# A nanobody against a copper ion binding protein

The starting design was a nanobody (VHH) modelled with its CDR3 loop lying along a strand of the target, a copper ion binding protein from Actinomycetes.

Target sequence: MMKNTPRTFVGTATFRVNNMSCGHCERALVQEISQVDGVDQVIVDLPNGTVTVVAARPVDRADIAAAVEEAGYALLP

Starting design: EVQLLESGGGLVQPGGSLRLSCAASGRDLSGSDMAWFRQAPGKERELVSEILGSGGTTYADSVKGRFTISRDNSKNTLYLQMNSLKPEDTAVYYCNALYANPTLVAAYWGQGTLVTVSS

Co-folded model of the target and the binder:
């Protein structure tokens, strides 16, 4: 069983994010993640507190985490 | 599936004009903020122009007076009219949309269309 998620991904990945209760904060989250090179779509599901990222080219998960932190949030384990 | 498809790029001489189109499918974006970005080789992607769902527009200083953003909501399509083109306008131009409703916030990018301004 894999204990670590691969560093990079292509296609669809879903992330859980803390404290998804601020509507205009979610716009900032979406905008920051969308600027990561290789990201084609970003979809935030507010009731479930998830962010789905669609990557057209390999995307480093650390860059997603950094974008989430830049927007004032944190990824949940 | 939501898709943004840019078209209208090409090779043009300085002083020339081009009109870019971005056709959206899979979702009605008529109330969404939409924008054109561009990225020249070796440079960061930069905002060129934005049109808000409310109709307000903004332009980068470098394109004011030369470029005009518009949309046709009946065709779910965003446009960029580019006049008086300069070599420094050479870049890949990308369409971007920010969609929101009470339960979902999403951003979408197109694949880009290349604009080359060269004599």
């Amino acid at each position: 069983m894999m204990k670590n998620t691969p560093r990079t991904f292509v296609g669809t990945a879903t992330f859980r994010v803390n404290n998804m209760s601020c509507g205009h904060c979610e716009r900032a989250l979406v905008q920051e993640i969308s600027q990561v090179d290789g990201v084609d779509q970003v979809i935030v599901d507010l009731p479930n507190g998830t962010v789905t990222v669609v990557a057209a080219r390999p995307v480093d998960r650390a860059d997603i985490a950094a974008a989430v932190e830049e927007a004032g949030y944190a990824l949940l384990p | 599936e939501v898709q943004l498809l840019e078209s209208g790029g090409g090779l043009v001489q300085p002083g020339g004009s081009l009109r870019l189109s971005c056709a959206a499918s899979g979702r009605d974006l008529s109330g969404s903020d939409m924008a054109w970005f561009r990225q020249a080789p070796g440079k960061e992607r930069e905002l060129v122009s934005e049109i808000l769902g409310s109709g307000g527009t903004t332009y980068a200083d470098s394109v004011k007076g030369r470029f005009t953003i518009s949309r046709d909501n009946s065709k779910n399509t965003l446009y960029l009219q580019m006049n008086s083109l300069k070599p420094e306008d050479t870049a890949v131009y990308y369409c971007n949309a920010l969609y929101a409703n009470p339960t979902l916030v999403a951003a979408y990018w197109g694949q880009g269309t290349l604009v080359t301004v060269s004599s």

Every structure and binding effect described here was computed, not measured. Residues are numbered sequentially along each chain, not by an antibody scheme, and belong to the binder unless marked as the target's.

The backbones of Thr103, Val105, Ala107 and Trp109 hydrogen-bonded to those of target Leu46, Val44, Val42 and Asp40, respectively, like adjacent strands in a sheet. Leu104, Ala106 and Tyr108 rested on the target strand's side chains. Leu98 and Val105 leaned against a neighboring target helix, where Asp33 formed a salt bridge with target Arg27.

Each round edited the working design, meaning the best one so far.

## CDR3 along the target strand

Round 1 made p.Thr103Gly/p.Val105Leu. Besides their backbone bonds, Thr103 had touched target Pro47, and Val105 target Arg27 and Val30. Taken together, the edits appeared to disfavor predicted binding and were dropped. No reliable bound structure emerged. Glycine may have loosened the strand, or leucine may have fitted less well than the compact, strand-favoring valine.

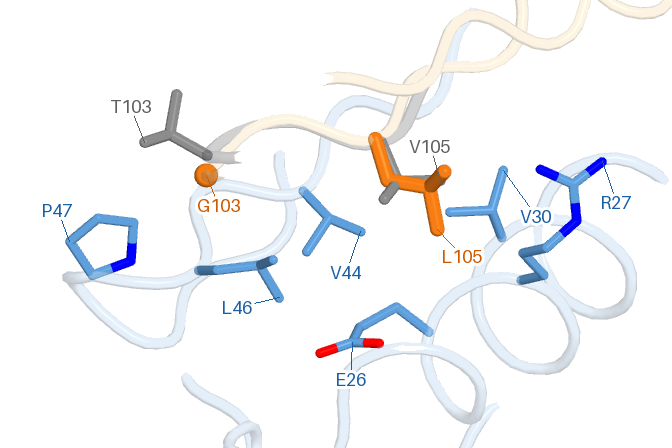
Edits p.Thr103Gly/p.Val105Leu, with old side chains in gray, new in orange, and target Glu26, Arg27, Val30, Val44, Leu46 and Pro47 in blue. Only one of the repeated predictions is pictured each time, with dashes for its possible hydrogen bonds; the text counts only contacts that most of the models share.

Round 2 tried p.Thr103Trp/p.Tyr108His, replacing residues that lay against target Pro47 and Gln41, respectively. Scoring the pair suggested much poorer predicted binding. The variant could not be placed with confidence, and either tryptophan's bulk or histidine's smaller, more polar ring could have been responsible.

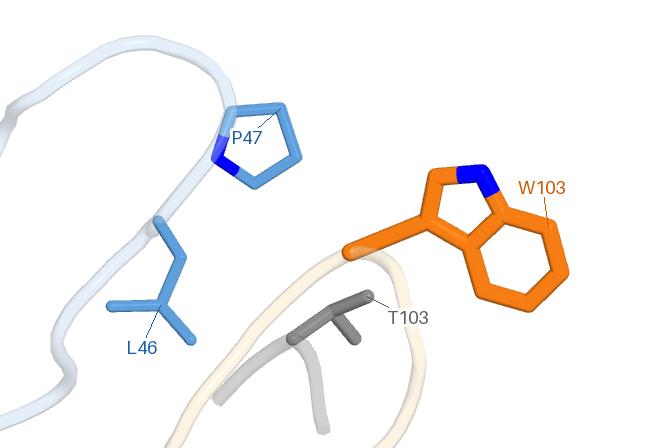
Edit p.Thr103Trp with target Leu46 and Pro47.

Round 3 introduced p.Leu104Tyr/p.Ala107Ser. Leu104 had rested on target Ile43, and Ala107 had paired with the backbone of target Val42. Against the variant, the predicted advantage went to the working design. Both contacts survived, so they did not explain the loss, although the added hydroxyls may have suited these nonpolar neighbors poorly.

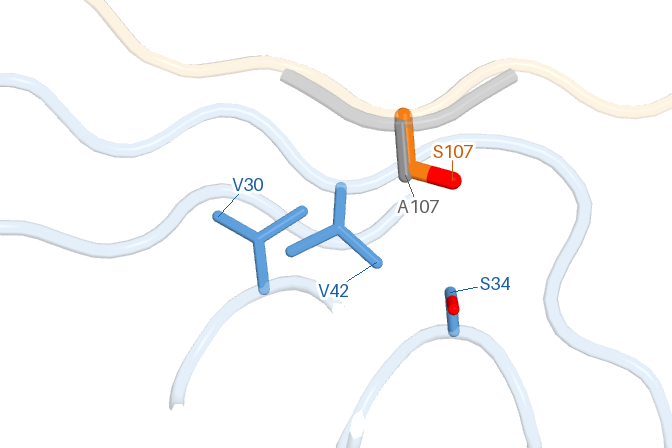
Edit p.Ala107Ser with target Val30, Ser34 and Val42.

In round 4, p.Leu104Gly removed the side chain lying on target Ile43. The edit appeared highly detrimental to modelled binding and left the binder's placement uncertain. Leucine probably supplied useful hydrophobic contact, along with a less flexible backbone.

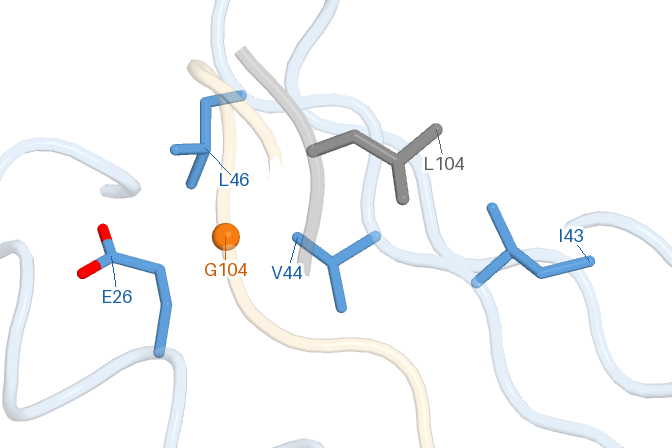
Edit p.Leu104Gly laid onto the earlier design's pose, with target Glu26, Ile43, Val44 and Leu46.

Round 5 made p.Tyr108Ser, where the tyrosine had packed against target Gln41. Taken on its own, the edit appeared to strongly disfavor predicted binding. No dependable complex was obtained. Serine was probably too short to cover the glutamine.

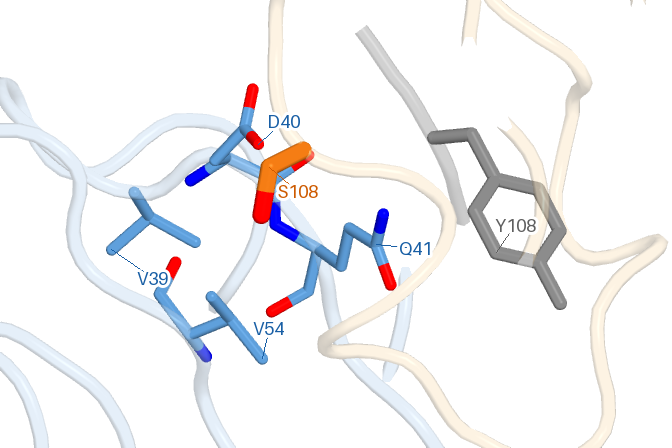
Edit p.Tyr108Ser laid onto the earlier design's pose, with target Val39, Asp40, Gln41 and Val54.

## Facing the target helix

Round 6 applied p.Leu98Tyr to a residue touching target Arg27 and Val30. Scoring it suggested better predicted binding, and it entered the working design. Tyr98 kept both partners. Elsewhere, Glu50 gained a salt bridge to target Arg27, Ala107 reached target Val30, and Trp109 moved its hydrogen bond from the backbone of target Ser34 to the side chain. The broad ring may have helped hold the arginine near the binder's acidic residues.

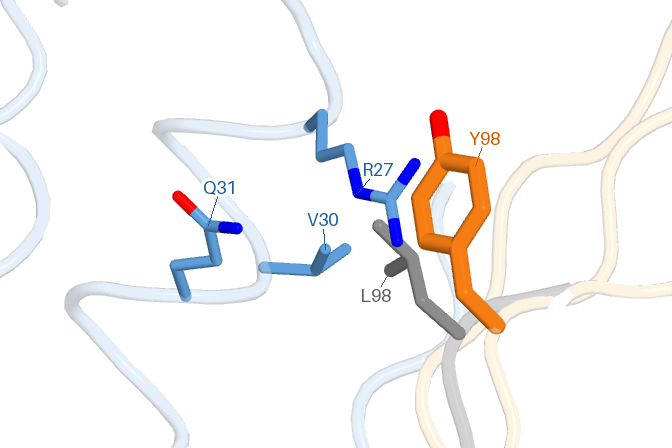
Edit p.Leu98Tyr with target Arg27, Val30 and Gln31.

Round 7 combined p.Tyr98Phe/p.Ala107Phe. Both old residues had touched target Val30, and Tyr98 also target Arg27. The computed comparison gave the working design a large advantage. Phe98 retained its neighbors, while Phe107 spread across target Val30, Gln31 and Ser34. Wider contact was therefore not enough. The missing hydroxyl at 98 or a rigid ring at 107 may have been costly.

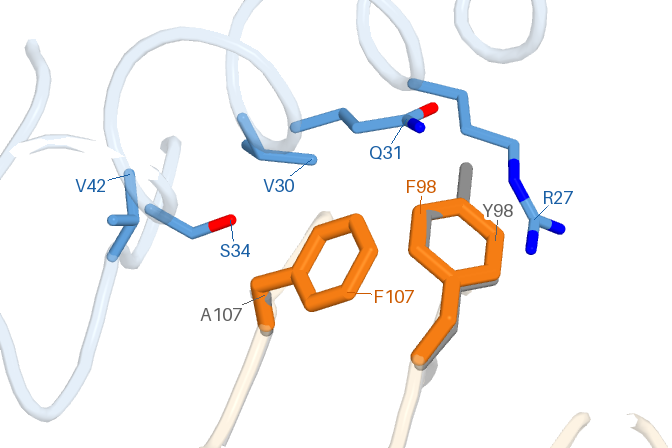
Edits p.Tyr98Phe/p.Ala107Phe with target Arg27, Val30, Gln31, Ser34 and Val42.

## Around target Ile43 and Gln41

Round 8 made p.Pro102Gly/p.Leu104Ala. Pro102 had only grazed target Leu46, whereas Leu104 had covered target Ile43. The pair appeared very detrimental to predicted binding. Gly102 kept the faint contact, but Ala104 lost target Ile43 and merely brushed target Val44 and Leu46. Lost packing was a likely cause, as in round 4, though glycine's flexibility could have contributed.

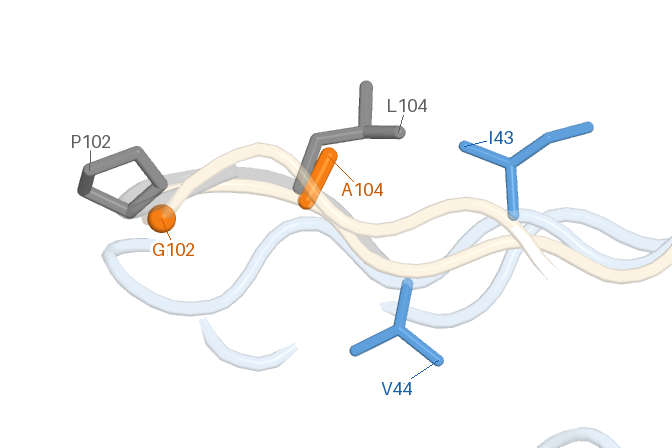
Edits p.Pro102Gly/p.Leu104Ala with target Ile43 and Val44.

In round 9, p.Tyr108Trp enlarged the ring resting on target Gln41. By itself, the edit appeared to weigh heavily against modelled binding. Trp108 still met that glutamine, but Leu104 parted from target Ile43 and Ala107 from target Val30, suggesting that the larger ring had shifted the strand.

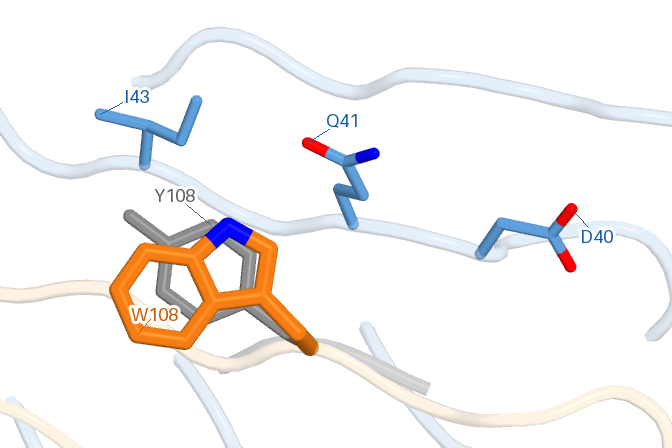
Edit p.Tyr108Trp with target Asp40, Gln41 and Ile43.

Round 10 tried p.Ala106Ile, where alanine's methyl group had met target Ile43. Scoring suggested far poorer predicted binding, with no trustworthy pose. There may have been little room for a larger side chain.

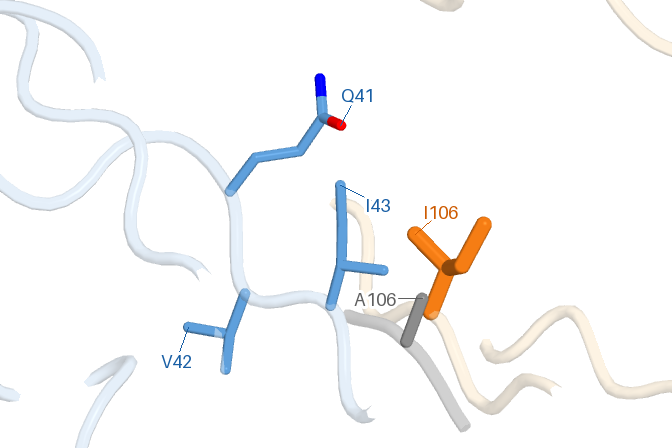
Edit p.Ala106Ile with target Gln41, Val42 and Ile43.

## Between the target's helix and strand

Round 11 introduced p.Gly56Ser/p.Ala107Met. Gly56, in CDR2, had no lasting target contact, while Ala107 had touched target Val30 and paired with target Val42. The predicted advantage went to the variant, which became the working design. Met107 kept the backbone bond and lay across target Val30, Gln31 and Ser34. Val105 gained contact with target Leu46, although Trp109 stopped packing against target Ser34. Flexible methionine may have fitted this surface better than phenylalanine had. Ser56 stayed clear of the target, but the two edits' contributions were not separated.

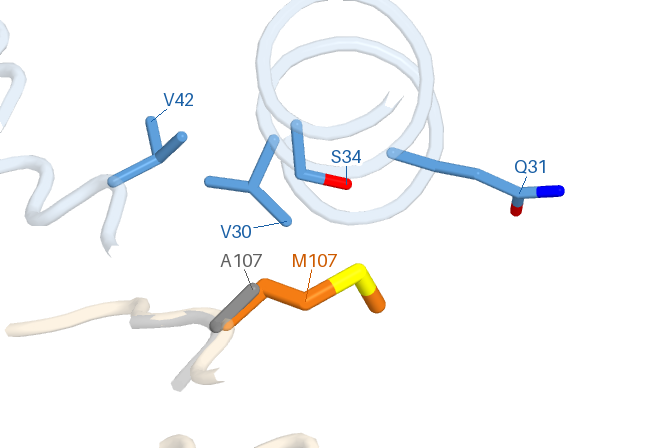
Edit p.Ala107Met with target Val30, Gln31, Ser34 and Val42.

Round 12 made p.Tyr98Phe/p.Met107Arg, changing residues that together covered target Arg27, Val30, Gln31 and Ser34. The pair appeared severely detrimental to computed binding, and its contacts could not be reliably assigned. A charge beside target Val30 may have been unfavorable, though the loss of the Tyr98 hydroxyl was again a possible cause.

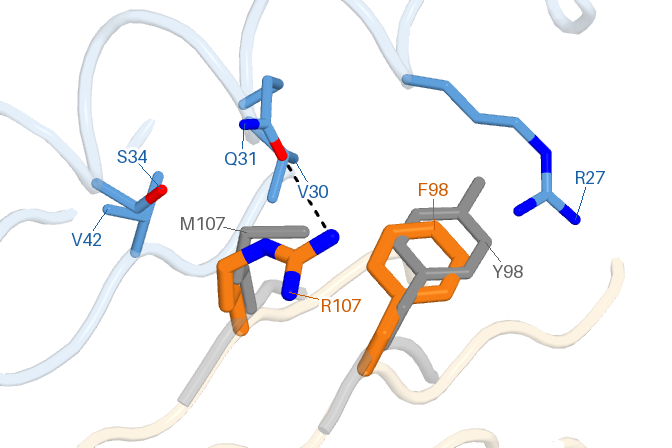
Edits p.Tyr98Phe/p.Met107Arg with target Arg27, Val30, Gln31, Ser34 and Val42.

Round 13 tried p.Val105Leu/p.Met107Asp. Val105 had sat among target Glu26, Val30 and Leu46, with Met107 farther along the same helix. Taken together, the edits appeared to strongly disfavor predicted binding. No convincing complex formed. Burying aspartate was probably expensive, and leucine at 105 had also featured in the loss in round 1.

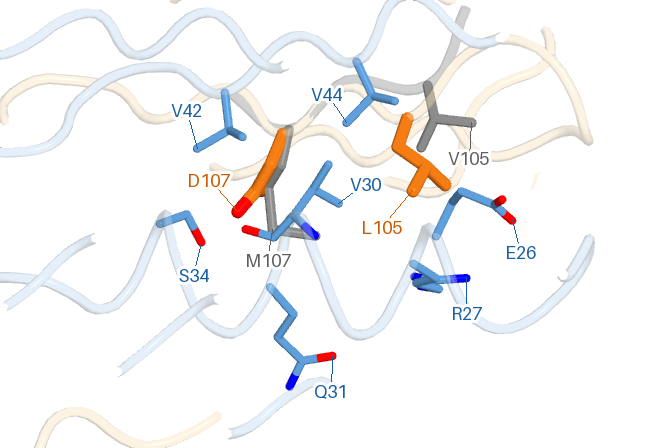
Edits p.Val105Leu/p.Met107Asp laid onto the earlier design's pose, with target Glu26, Arg27, Val30, Gln31, Ser34, Val42 and Val44.

## Near target Asp40 and Arg27

Round 14 combined p.Thr103Val/p.Tyr108Arg, at the contacts with target Pro47 and Gln41. Scoring suggested essentially unchanged predicted binding, and the edits were not kept. Val103, similar in shape to threonine, preserved its contacts. Arg108 packed against and hydrogen-bonded to target Gln41 and formed a salt bridge with target Asp40. Tyr99 gained a hydrogen bond to that glutamine as Val2 lost one. The new polar contacts may have offset the missing ring.

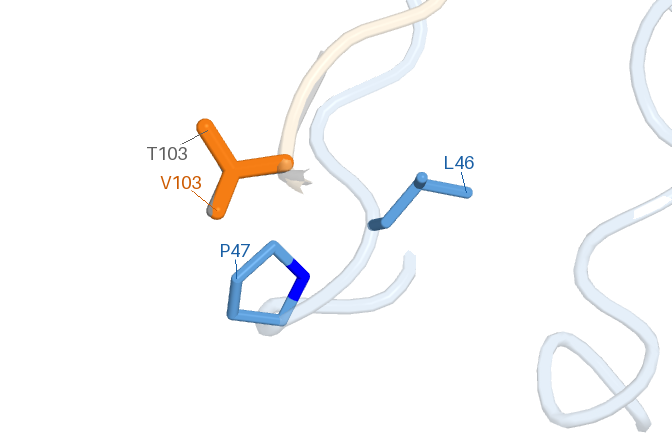
Edit p.Thr103Val with target Leu46 and Pro47.

Round 15 made p.Asp33Glu/p.Tyr108Glu. Asp33, in CDR1, had paired with target Arg27, and Tyr108 had lain on target Gln41. The working design held a large predicted advantage. Glu33 kept the salt bridge, and Glu108 both touched and hydrogen-bonded to the glutamine, so the contacts offered no clear explanation. Repulsion from target Asp40 or strain from the longer Glu33 was possible.

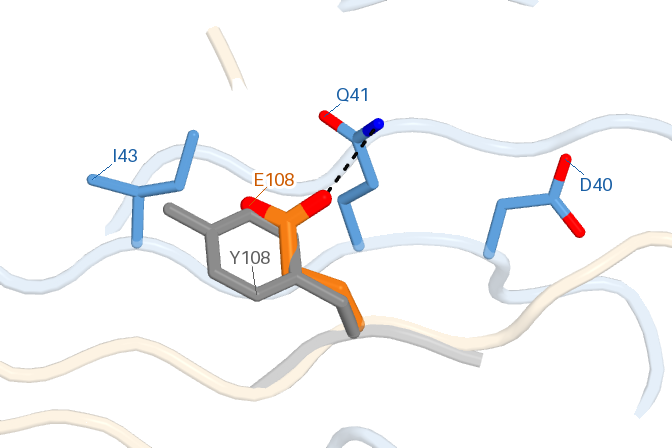
Edit p.Tyr108Glu with target Asp40, Gln41 and Ile43.

Round 16 introduced p.Tyr98Leu/p.Asn101Arg. Tyr98 had covered target Arg27 and Val30, while Asn101 had skimmed target Leu46. The pair appeared highly detrimental to modelled binding. Leu98 touched only target Arg27, and Arg101 found no steady partner. The Glu50 salt bridge disappeared, as did the Val105 contact with target Leu46 and the Trp109 bond to target Ser34. This partly reversed round 6, consistent with an organizing role for tyrosine, though Arg101 may have shared responsibility.

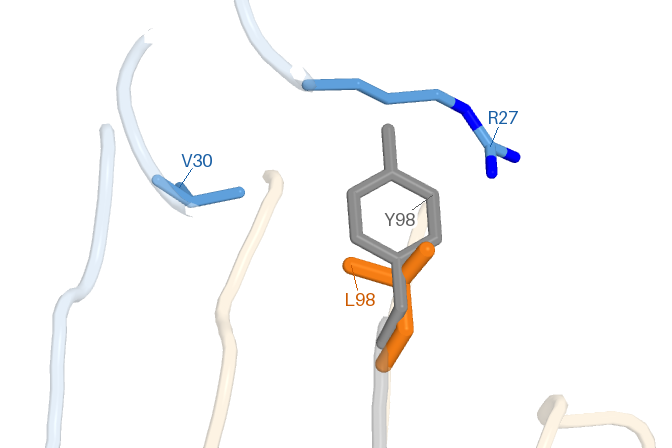
Edit p.Tyr98Leu with target Arg27 and Val30.

## The paired strand and nearby loops

In round 17, p.Ala106Leu replaced the alanine against target Ile43. Taken alone, it appeared to sharply disfavor predicted binding. As with isoleucine, no secure pose was found, which suggested that size mattered more than branching.

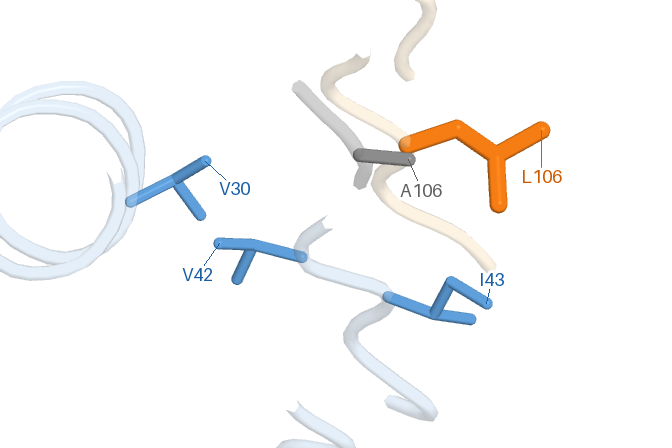
Edit p.Ala106Leu with target Val30, Val42 and Ile43.

Round 18 made p.Asn101Ser at a glancing contact with target Leu46. Scoring suggested about the same predicted binding, so asparagine stayed. Serine touched that leucine just as lightly, and probably neither side chain contributed much.

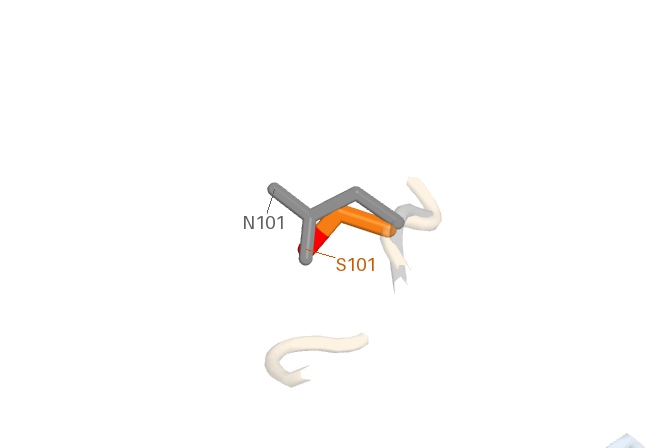
Edit p.Asn101Ser, with no target residue close enough to draw.

Round 19 tried p.Ser32Asn/p.Ala100Ser, at CDR1 and CDR3 positions without persistent target contacts. The predicted advantage went to the variant, and it became the working design. Neither new residue engaged the target, while the Trp109 hydrogen bond returned to the backbone of target Ser34. These contacts did not explain the gain, though an indirect effect on loop shape was possible.

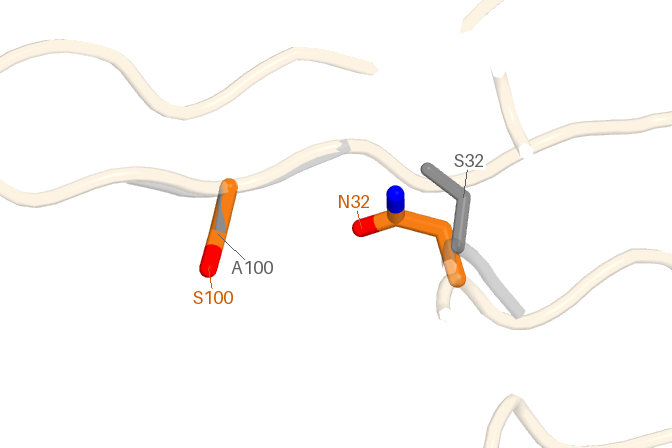
Edits p.Ser32Asn/p.Ala100Ser, with no target residue close enough to draw.

## The whole interface

The best design carried p.Ser32Asn/p.Gly56Ser/p.Leu98Tyr/p.Ala100Ser/p.Ala107Met. It was predicted to bind far better than the starting design, and its interface was modelled with confidence.

Final design: EVQLLESGGGLVQPGGSLRLSCAASGRDLSGNDMAWFRQAPGKERELVSEILGSGSTTYADSVKGRFTISRDNSKNTLYLQMNSLKPEDTAVYYCNAYYSNPTLVAMYWGQGTLVTVSS

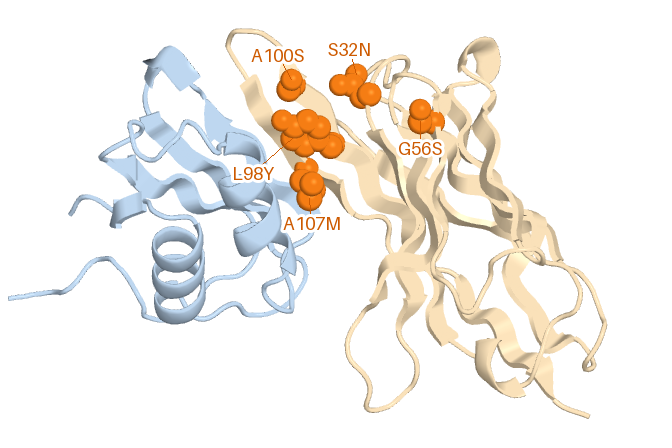
The whole final complex, with the target in pale blue, the binder in pale orange and side chains that differ from the start as orange spheres.

The predictions favored a binder that paired its backbone with the target strand through positions 103, 105, 107 and 109. Toward the helix, they favored tyrosine at 98, with acidic Asp33 and Glu50 meeting target Arg27. On the evidence of paired edits only, they also preferred compact valine at 105 and flexible, nonpolar methionine at 107. Over target Ile43, they favored hydrophobic leucine at 104 and small alanine at 106. Threonine at 103 and tyrosine at 108 served well, with valine and arginine together an even substitute.

The predictions went against shrinking 104, enlarging 106, and placing serine or tryptophan at 108. Variants also lost when they carried glycine or tryptophan at 103, phenylalanine at 98, leucine at 105, a ring or charge at 107, or histidine or glutamate at 108, although none of these edits was tested alone.